Target, the sulfur carrier protein ThiS from an unclassified Polaribacter: MMTIKVNNETQDISKNTTLQELVDFLKVKTNGIAIAINSNVVKRTDWSSKTLQQEDVVLIIKSTQGG

Starting binder, an antibody Fv: VH: QVQLQQSGAELMNPGASVKISCKSTGYTDDLYLIEWVKQRPGHGLEWMGEILPAIGAANHNEKFKGKAIFTADASSNTAYMELSSLTSEDSAVYYCARIKDFDSPGLPYWGQGTLVTVSA VL: DVLMTQTPLSLPVSLGDQASISCRSSQTLLNGDGINILEWYLQKPGQSPKLLIYKASNRHSGVPDRVSGSGSGTDFTLKISRVEAEDLGVYYCFQHSNDSSTFGGGTKLEIK

In silico complex, binder last:
């Protein structure tokens, strides 16, 4: 088990959890969002390959307007 | 459509710094990613890094850490790249480019390029 | 870092010829979803690059069907079935996996 923060809230997850698995677990609506880990952008195409680490700071940002 | 308008050409002395702007106009989305690309005369394209203007999060090509700094003003839809300690190696055209959205890979939108010339 | 190698460096053709450009990466460009994160761009003289192909084989809007991409993993090909004057310029492949991105060195498509 390891501990991360998602939008300033503590989350306990299994080791080797990918960002895609975290998003699925949290049931986040993925349309129109961006994710950063430790102030680095993680593109959607990389979510399935990006493994989370102990004490990662994850920011999930959604668009406030489209168009 | 999204359009990217870059600041004009710069003629710079060695050792100076220059700041290049990239303004997004047209279709507005508050969540986008800006890529910075270098092209020296007679050379290919070289990825420098990227910024998410909404929060200022950035990724750098390791080669350009310490040379290039990416910033943004999300309220004006403008991204910036500052180059420091200029040498002749920094003489190039610099492009900004933008994704369509975070669901689609690819860079369909490109600025017109900014020529930086560092005098001898 | 992912190394991107394009061949040939220069490809002289006659109008109407078939052209084929190779791009190889030092590591797989398949992401965890089995999608190849590989694009092709064309830069004409004096212009900004233009997106042609994304996800290795998908044509961007407005790209003619004589331009196609193929390949997977580490080996990718751009083909032009019948070269026209508007196809001349320098072609670049581009990968953007993880927090790193790399252009290939370019292939100049030019008249013999």
């Amino acid at each position: 088990m390891m501990t991360i923060k998602v939008n300033n809230e503590t989350q306990d997850i299994s080791k080797n959890t990918t960002l895609q698995e975290l998003v699925d677990f949290l049931k986040v609506k993925t349309n129109g969002i961006a994710i950063a880990i430790n102030s680095n952008v993680v593109k959607r195409t990389d979510w399935s390959s990006k493994t989370l680490q102990q004490e990662d700071v994850v920011l999930i940002i959604k668009s406030t307007q489209g168009g | 459509q999204v359009q990217l308008q870059q600041s004009g050409a710069e003629l710079m002395n060695p050792g100076a710094s220059v700041k290049i702007s990239c303004k997004s106009t047209g279709y507005t989305d508050d969540l986008y990613l800006i890529e910075w690309v270098k092209q020296r005369p007679g050379h290919g394209l070289e990825w420098m890094g990227e910024i998410l203007p909404a929060i200022g999060a950035a990724n750098h090509n390791e080669k350009f850490k310490g040379k290039a700094i990416f910033t943004a003003d999300a309220s004006s839809n403008t991204a910036y790249m500052e180059l420091s300690s200029l040498t002749s190696e920094d003489s190039a055209v610099y492009y900004c480019a933008r994704i369509k959205d975070f669901d689609s890979p690819g860079l369909p939108y490109w600025g017109q390029g900014t020529l930086v010339t560092v005098s001898a | 870092d992912v190394l991107m190698t394009q061949t040939p460096l220069s490809l002289p053709v006659s109008l109407g010829d078939q052209a084929s450009i190779s791009c190889r990466s030092s590591q797989t460009l398949l992401n965890g979803d089995g999608i190849n994160i590989l694009e092709w761009y064309l830069q004409k003289p004096g212009q900004s690059p233009k997106l042609l192909i994304y996800k290795a084989s998908n044509r961007h809007s407005g790209v003619p069907d004589r331009v196609s991409g193929s390949g997977s993993g580490t080996d990718f090909t751009l083909k032009i079935s019948r070269v026209e004057a508007e196809d001349l310029g320098v072609y670049y492949c581009f990968q953007h996996s993880n927090d790193s991105s790399t252009f290939g060195g370019g292939t100049k498509l030019e008249i013999k």

Binder residues carry H: for the heavy chain or L: for the light chain, and target residues have no prefix. Numbering is sequential along each chain. All structures and outcomes here are computed rather than measured, so they may be mistaken.

The site centers on a hydrophobic patch formed by Ile33, Ala34, Val41 and Ile61, which the heavy chain covers. Its CDR-H1 loop also reaches Ser63 and Thr64, while CDR-H2 runs along Ser39 to Val41. Both chains meet the polar stretch from Lys43 to Asp46.

## Step 1: H:Ala58 and L:Asp33

Problem: What happens when the starting design receives H:Ala58Thr in CDR-H2 and L:Asp33Glu in CDR-L1?

Solution: The pair is favored by the calculation and is carried forward. H:Thr58 uses its backbone to hydrogen-bond with Ser39 and Asn40, as alanine does. L:Glu33 makes a backbone hydrogen bond to Ser48, which the aspartate only grazes. Elsewhere, H:Asp103 gains a bond to the Gly32 backbone and H:Asn59 loses its bond to Asn40. Neither mutation can be credited alone.

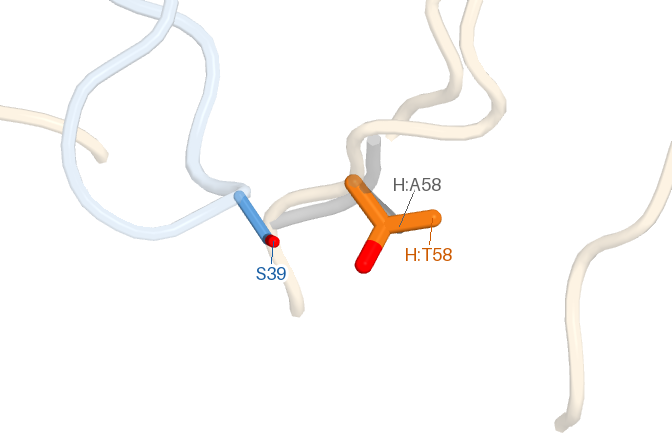
H:Ala58Thr is shown beside Ser39, with the old side chain gray, the new one orange and the target blue. Throughout, dashed lines are the polar contacts of just the one model drawn; a bond that most other predictions lack is treated as absent in the text.

## Step 2: H:Thr58 and L:Asp99

Problem: How does H:Thr58Asp fare alongside L:Asp99Ser in CDR-L3?

Solution: This design comes out ahead in the prediction and becomes the best design so far. The backbone bonds at H:58 persist. Where L:Asp99 only brushes Asp46 and Lys50, serine hydrogen-bonds to the Val41 backbone and, through its own backbone, to Asp46. Removing a negative charge near Asp46 plausibly helps, though that change is not tested alone.

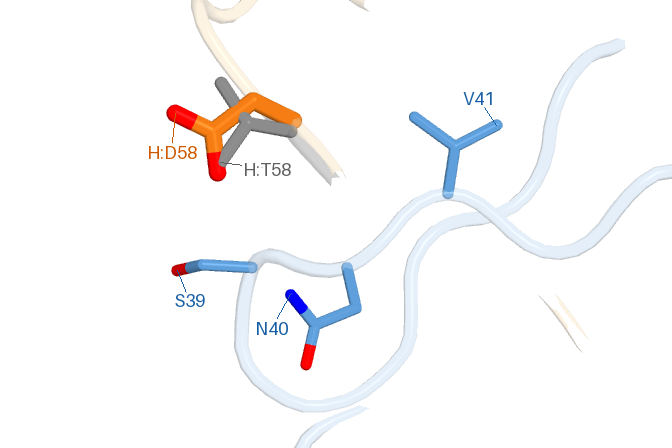
H:Thr58Asp is shown with Ser39, Asn40 and Val41.

## Step 3: L:Gly32 and L:Asn98

Problem: What do L:Gly32Ile in CDR-L1 and L:Asn98Thr in CDR-L3 do?

Solution: They come out behind in the prediction and are dropped. Isoleucine rests against Ser48 in place of glycine's backbone hydrogen bonding, and threonine loses the backbone bond to Asp46. Bonds from L:Asn31 to Thr45 and from L:Ser99 to Val41 also vanish, although L:Ser101 gains one to Lys43. Beta-branched side chains may disturb loops that work through their backbones.

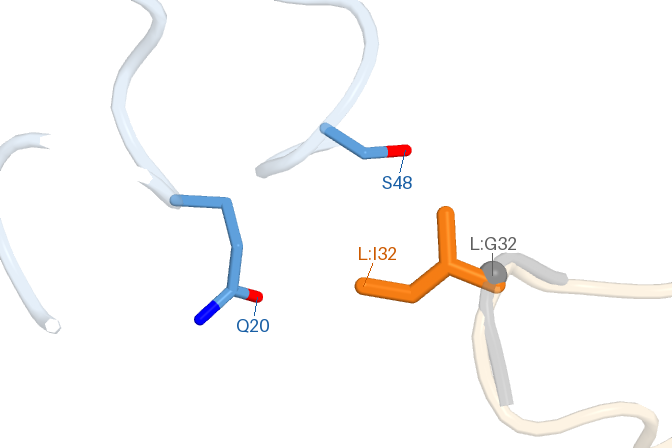
L:Gly32Ile is shown near Gln20 and Ser48, with the old binder laid onto the new pose.

## Step 4: H:Asp29 and H:Asp58

Problem: What follows from H:Asp29Glu in CDR-H1 together with H:Asp58Asn?

Solution: The prediction is essentially unchanged, and neither is kept. The longer glutamate gives up the hydrogen bond to Ser63, and H:Thr28 loses a backbone bond to Gln65, so both bonds appear dispensable. H:Asn58 holds Ser39 and Asn40 through its backbone, which needs no side-chain charge.

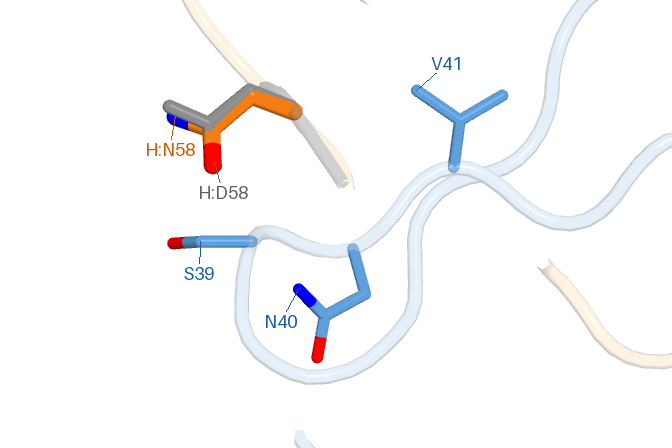
H:Asp58Asn appears beside Ser39, Asn40 and Val41.

## Step 5: H:Leu52, H:Phe102 and H:Pro105

Problem: How does the design respond to H:Leu52Asp in CDR-H2 with H:Phe102Ala and H:Pro105Ala in CDR-H3?

Solution: It is strongly disfavored by the calculation and is discarded. H:Asp52 still touches Val41, but both H:52 and H:102 lose contact with Ala34. Proline's faint contact with Thr45 disappears, as do CDR-H1 hydrogen bonds to Ser63, Thr64 and Gln65. A likely cost is stripping nonpolar cover from the hydrophobic patch while placing a charge against it.

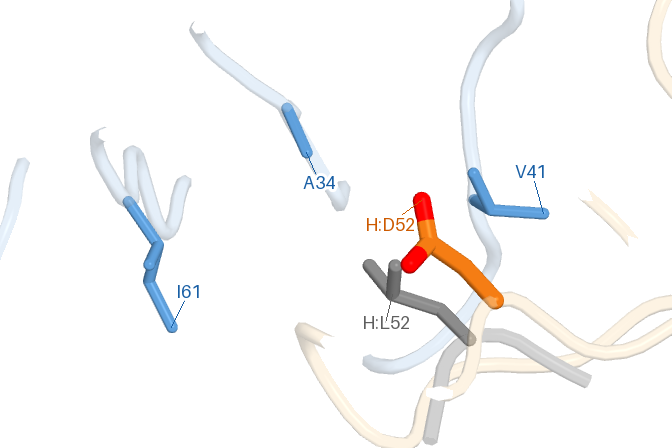
H:Leu52Asp is shown with Ala34, Val41 and Ile61.

## Step 6: H:Leu31 and L:Ser99

Problem: What is the effect of H:Leu31Met in CDR-H1 combined with L:Ser99Asp?

Solution: The pair falls far behind in the prediction and is not kept. Methionine retains leucine's contacts with Ala34, Ile61, Lys62 and Ser63 but misses Ile33. Aspartate at L:99 forfeits serine's bonds to Val41 and Asp46. This agrees with step 2, though a poorer fit at H:31 may also contribute.

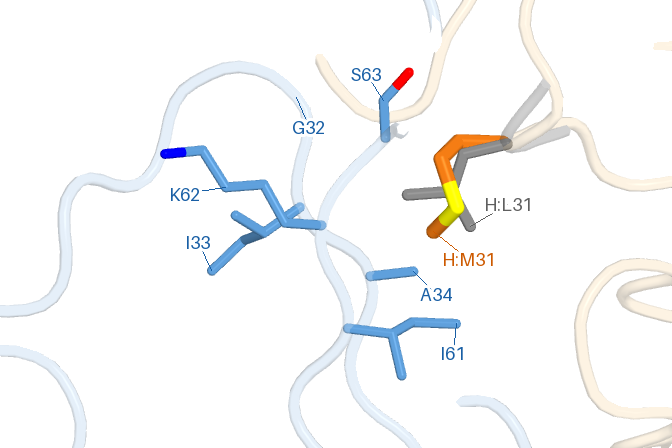
H:Leu31Met is shown among Gly32 to Ala34 and Ile61 to Ser63.

## Step 7: H:Asp29 and L:Ile37

Problem: Where do H:Asp29Phe and the CDR-L1 mutation L:Ile37Val leave the design?

Solution: It comes out about level in the prediction, so the best design so far stands. Phenylalanine loses the Ser63 hydrogen bond and finds no lasting contact, again suggesting that H:29 matters little. Valine, though smaller than isoleucine, still sits against Thr45.

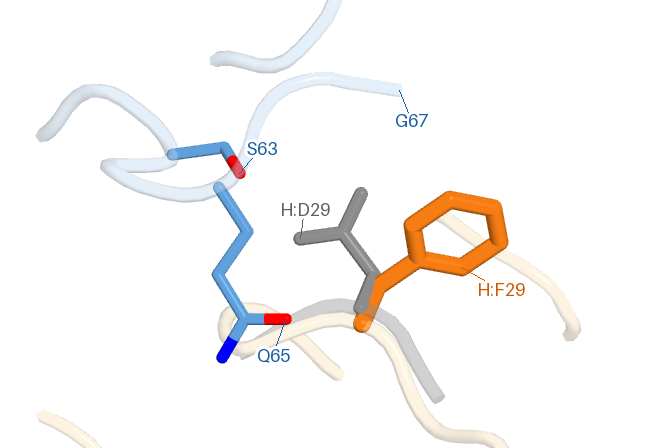
H:Asp29Phe appears with Ser63, Gln65 and Gly67.

## Step 8: H:Ala57 and H:Asn59

Problem: What happens with H:Ala57Lys and H:Asn59Ser, both in CDR-H2?

Solution: The calculation disfavors them heavily, and both are dropped. Beforehand, H:Ala57 lies against Ser39 and H:Asn59 hydrogen-bonds to the Val41 backbone. The variant cannot be placed reliably on the target, so its contacts are unknown. Lysine may crowd the loop, or serine may be too short to reach Val41.

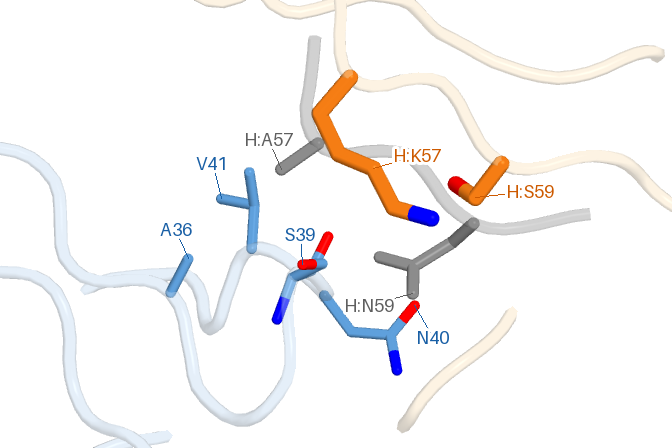
H:Ala57Lys and H:Asn59Ser are shown with Ala36, Ser39, Asn40 and Val41.

## Step 9: H:Asp30 and H:Asp58

Problem: How do H:Asp30Asn in CDR-H1 and H:Asp58Leu fare together?

Solution: The calculation shows no real preference, and neither is adopted. Asparagine keeps the hydrogen bonds to Thr64 but lets go of Ser63. Contacts of H:Thr28 with Gln65 and H:Leu52 with Ala34 also lapse. Even leucine preserves the backbone bonds at H:58, suggesting that the side chain there is secondary.

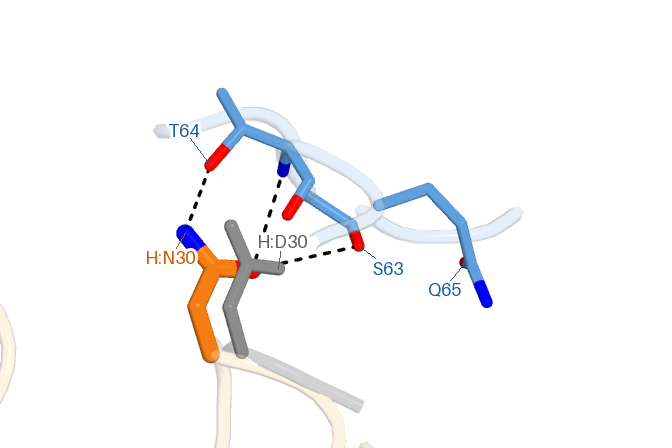
H:Asp30Asn is shown beside Ser63, Thr64 and Gln65.

## Step 10: H:Phe102 and L:Asn98

Problem: What comes of pairing H:Phe102Leu with L:Asn98Tyr?

Solution: The variant comes out behind in the prediction and is set aside. Leucine keeps the Ala34 contact and adds Ile33, while H:Leu31 loses Ala34. Tyrosine gives up the backbone bond to Asp46, and the neighboring L:Ser99 bond to Val41 goes too. The same light-chain losses occur in step 3, hinting that L:Asn98 helps shape CDR-L3.

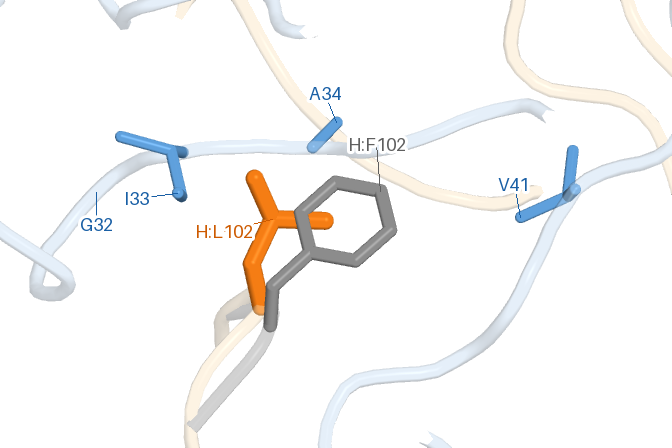
H:Phe102Leu is shown with Gly32, Ile33, Ala34 and Val41.

## Step 11: H:Asp58, H:Phe102 and L:Ile37

Problem: What results from H:Asp58Thr, H:Phe102Val and L:Ile37Ala?

Solution: The calculation favors this combination, which becomes the best design so far. H:Thr58 keeps the backbone bonds. Valine nestles against Gly32 and Ile33, whereas phenylalanine lies on Ala34. L:Ala37 no longer reaches Thr45, but L:His96 now touches it. Smaller side chains may let the loops settle differently, although the individual contributions cannot be separated.

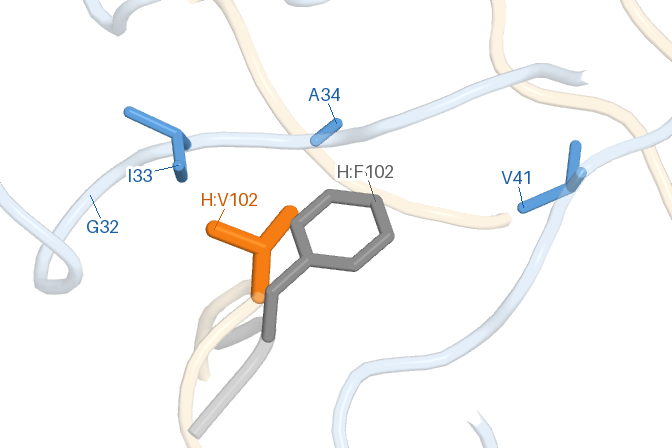
H:Phe102Val is shown with Gly32, Ile33, Ala34 and Val41.

## Step 12: H:Leu31 and L:Glu33

Problem: How does the design respond to H:Leu31Trp and L:Glu33Lys?

Solution: It lands far behind in the prediction, and both are dropped. Leucine touches Ile33, Ile61, Lys62 and Ser63, but tryptophan keeps only Ser63, and adjacent H:Asp30 loses bonds to Ser63 and the Thr64 backbone. L:Glu33 by now forms a salt bridge with Arg44; lysine instead lies against Gln20, while H:Asp103 pairs with Arg44. Excess bulk and charge reversal are both plausible causes.

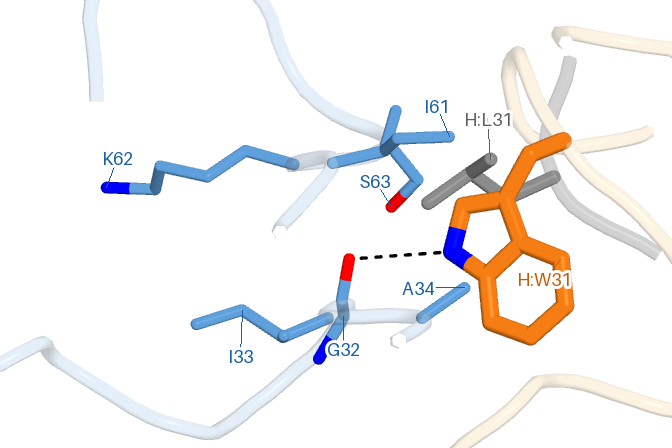
H:Leu31Trp appears among Gly32 to Ala34 and Ile61 to Ser63.

## Step 13: H:Leu33 and L:Asn31

Problem: What do H:Leu33Phe in CDR-H1 and L:Asn31Val in CDR-L1 change?

Solution: The pair is disfavored by the calculation and is not kept. Phenylalanine covers Val41 and Lys43 as leucine does. Valine touches Thr45 but lacks asparagine's amide for bonding to its backbone. The L:Gly32 bond to Ser48 and the L:Glu33 bridge to Arg44 also disappear. New heavy-chain contacts, including a salt bridge from H:Glu35 to Lys43, apparently do not compensate.

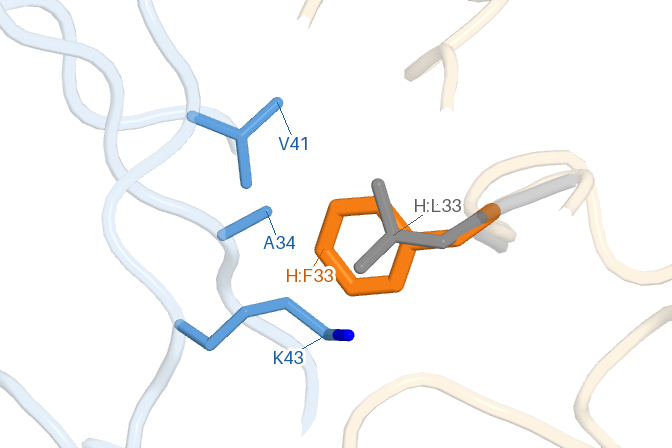
H:Leu33Phe is shown beside Ala34, Val41 and Lys43.

## Step 14: H:Glu50 and H:Asn59

Problem: What is the effect of H:Glu50Asp and H:Asn59Ala in CDR-H2?

Solution: They come out behind in the prediction, leaving the best design so far in place. Aspartate preserves the salt bridge to Lys43. Alanine loses the hydrogen bond to the Val41 backbone, as does L:Ser99. Those losses may outweigh the polar contacts gained elsewhere with Lys43 and Thr45.

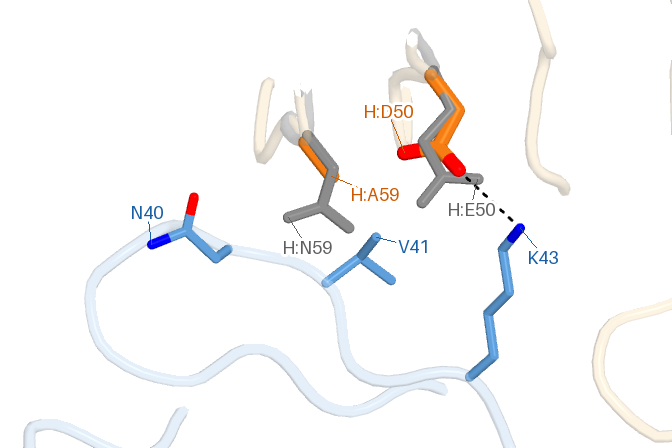
H:Glu50Asp and H:Asn59Ala appear with Asn40, Val41 and Lys43.

## Step 15: H:Thr28, H:Leu33 and L:Ser97

Problem: How do H:Thr28Phe and H:Leu33Gly in CDR-H1 fare with L:Ser97Ala in CDR-L3?

Solution: They are sharply disfavored by the calculation and are discarded. Before mutation, H:Thr28 hydrogen-bonds to Gln65, H:Leu33 covers Val41 and Lys43, and L:Ser97 only skims Asp46. The variant's modelled position is too uncertain to explain the result. Glycine may leave a cavity where leucine meets the target.

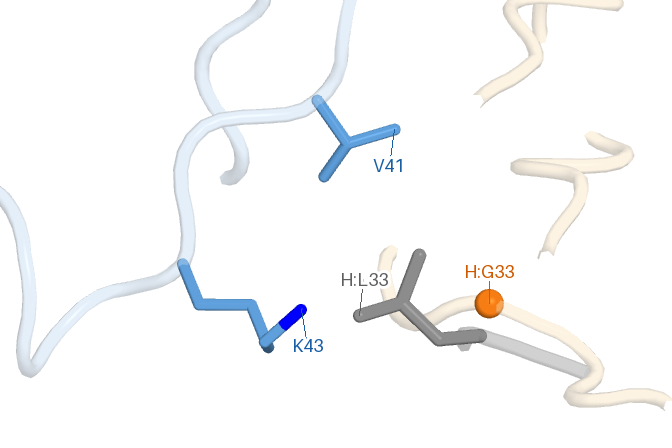
H:Leu33Gly is shown near Val41 and Lys43, with the variant laid onto the earlier design's pose.

## The resulting design

The best design overall comes from step 11: VH: QVQLQQSGAELMNPGASVKISCKSTGYTDDLYLIEWVKQRPGHGLEWMGEILPAIGATNHNEKFKGKAIFTADASSNTAYMELSSLTSEDSAVYYCARIKDVDSPGLPYWGQGTLVTVSA VL: DVLMTQTPLSLPVSLGDQASISCRSSQTLLNGEGINALEWYLQKPGQSPKLLIYKASNRHSGVPDRVSGSGSGTDFTLKISRVEAEDLGVYYCFQHSNSSSTFGGGTKLEIK

It differs from the start by H:Ala58Thr, H:Phe102Val, L:Asp33Glu, L:Ile37Ala and L:Asp99Ser. It comes out far ahead of the start in the prediction, and its interface is modelled with confidence.

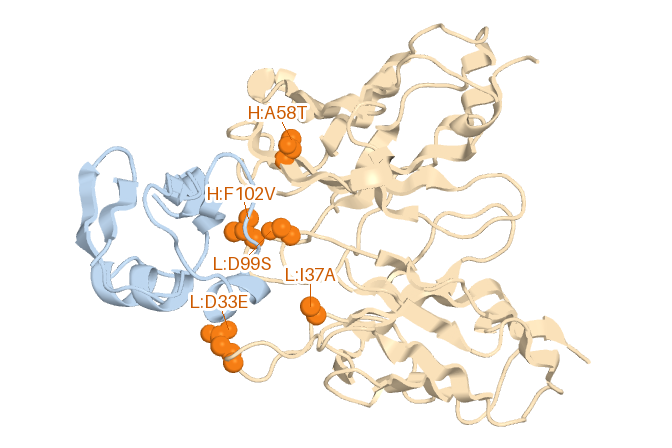
The whole final complex shows the target in pale blue and the binder in pale orange, with side chains that differ from the start as orange spheres.

## What ThiS wants from a binder

Because the mutations come in groups, preferences at single positions are inferences. Over the hydrophobic patch, the predictions favor moderately sized aliphatic side chains: H:Leu31, H:Leu33, H:Leu52 and H:Val102.

Around it, they favor an acid at H:50 facing Lys43, L:Glu33 facing Arg44, and H:Asn59 and L:Ser99 bonding to the Val41 backbone. Favored designs also keep a small H:Ala57 beside Ser39, along with L:Asn31, L:Asn98 and L:Gly32, which bond to Thr45, Asp46 and Ser48 respectively. H:29 and H:58 tolerate varied side chains, and L:37 can be small.

The predictions favor avoiding charge or great bulk on the hydrophobic patch, cutting away its nonpolar cover, like charges near Arg44 or Asp46, and replacements that break the loops' hydrogen bonds along Val41 to Ser48.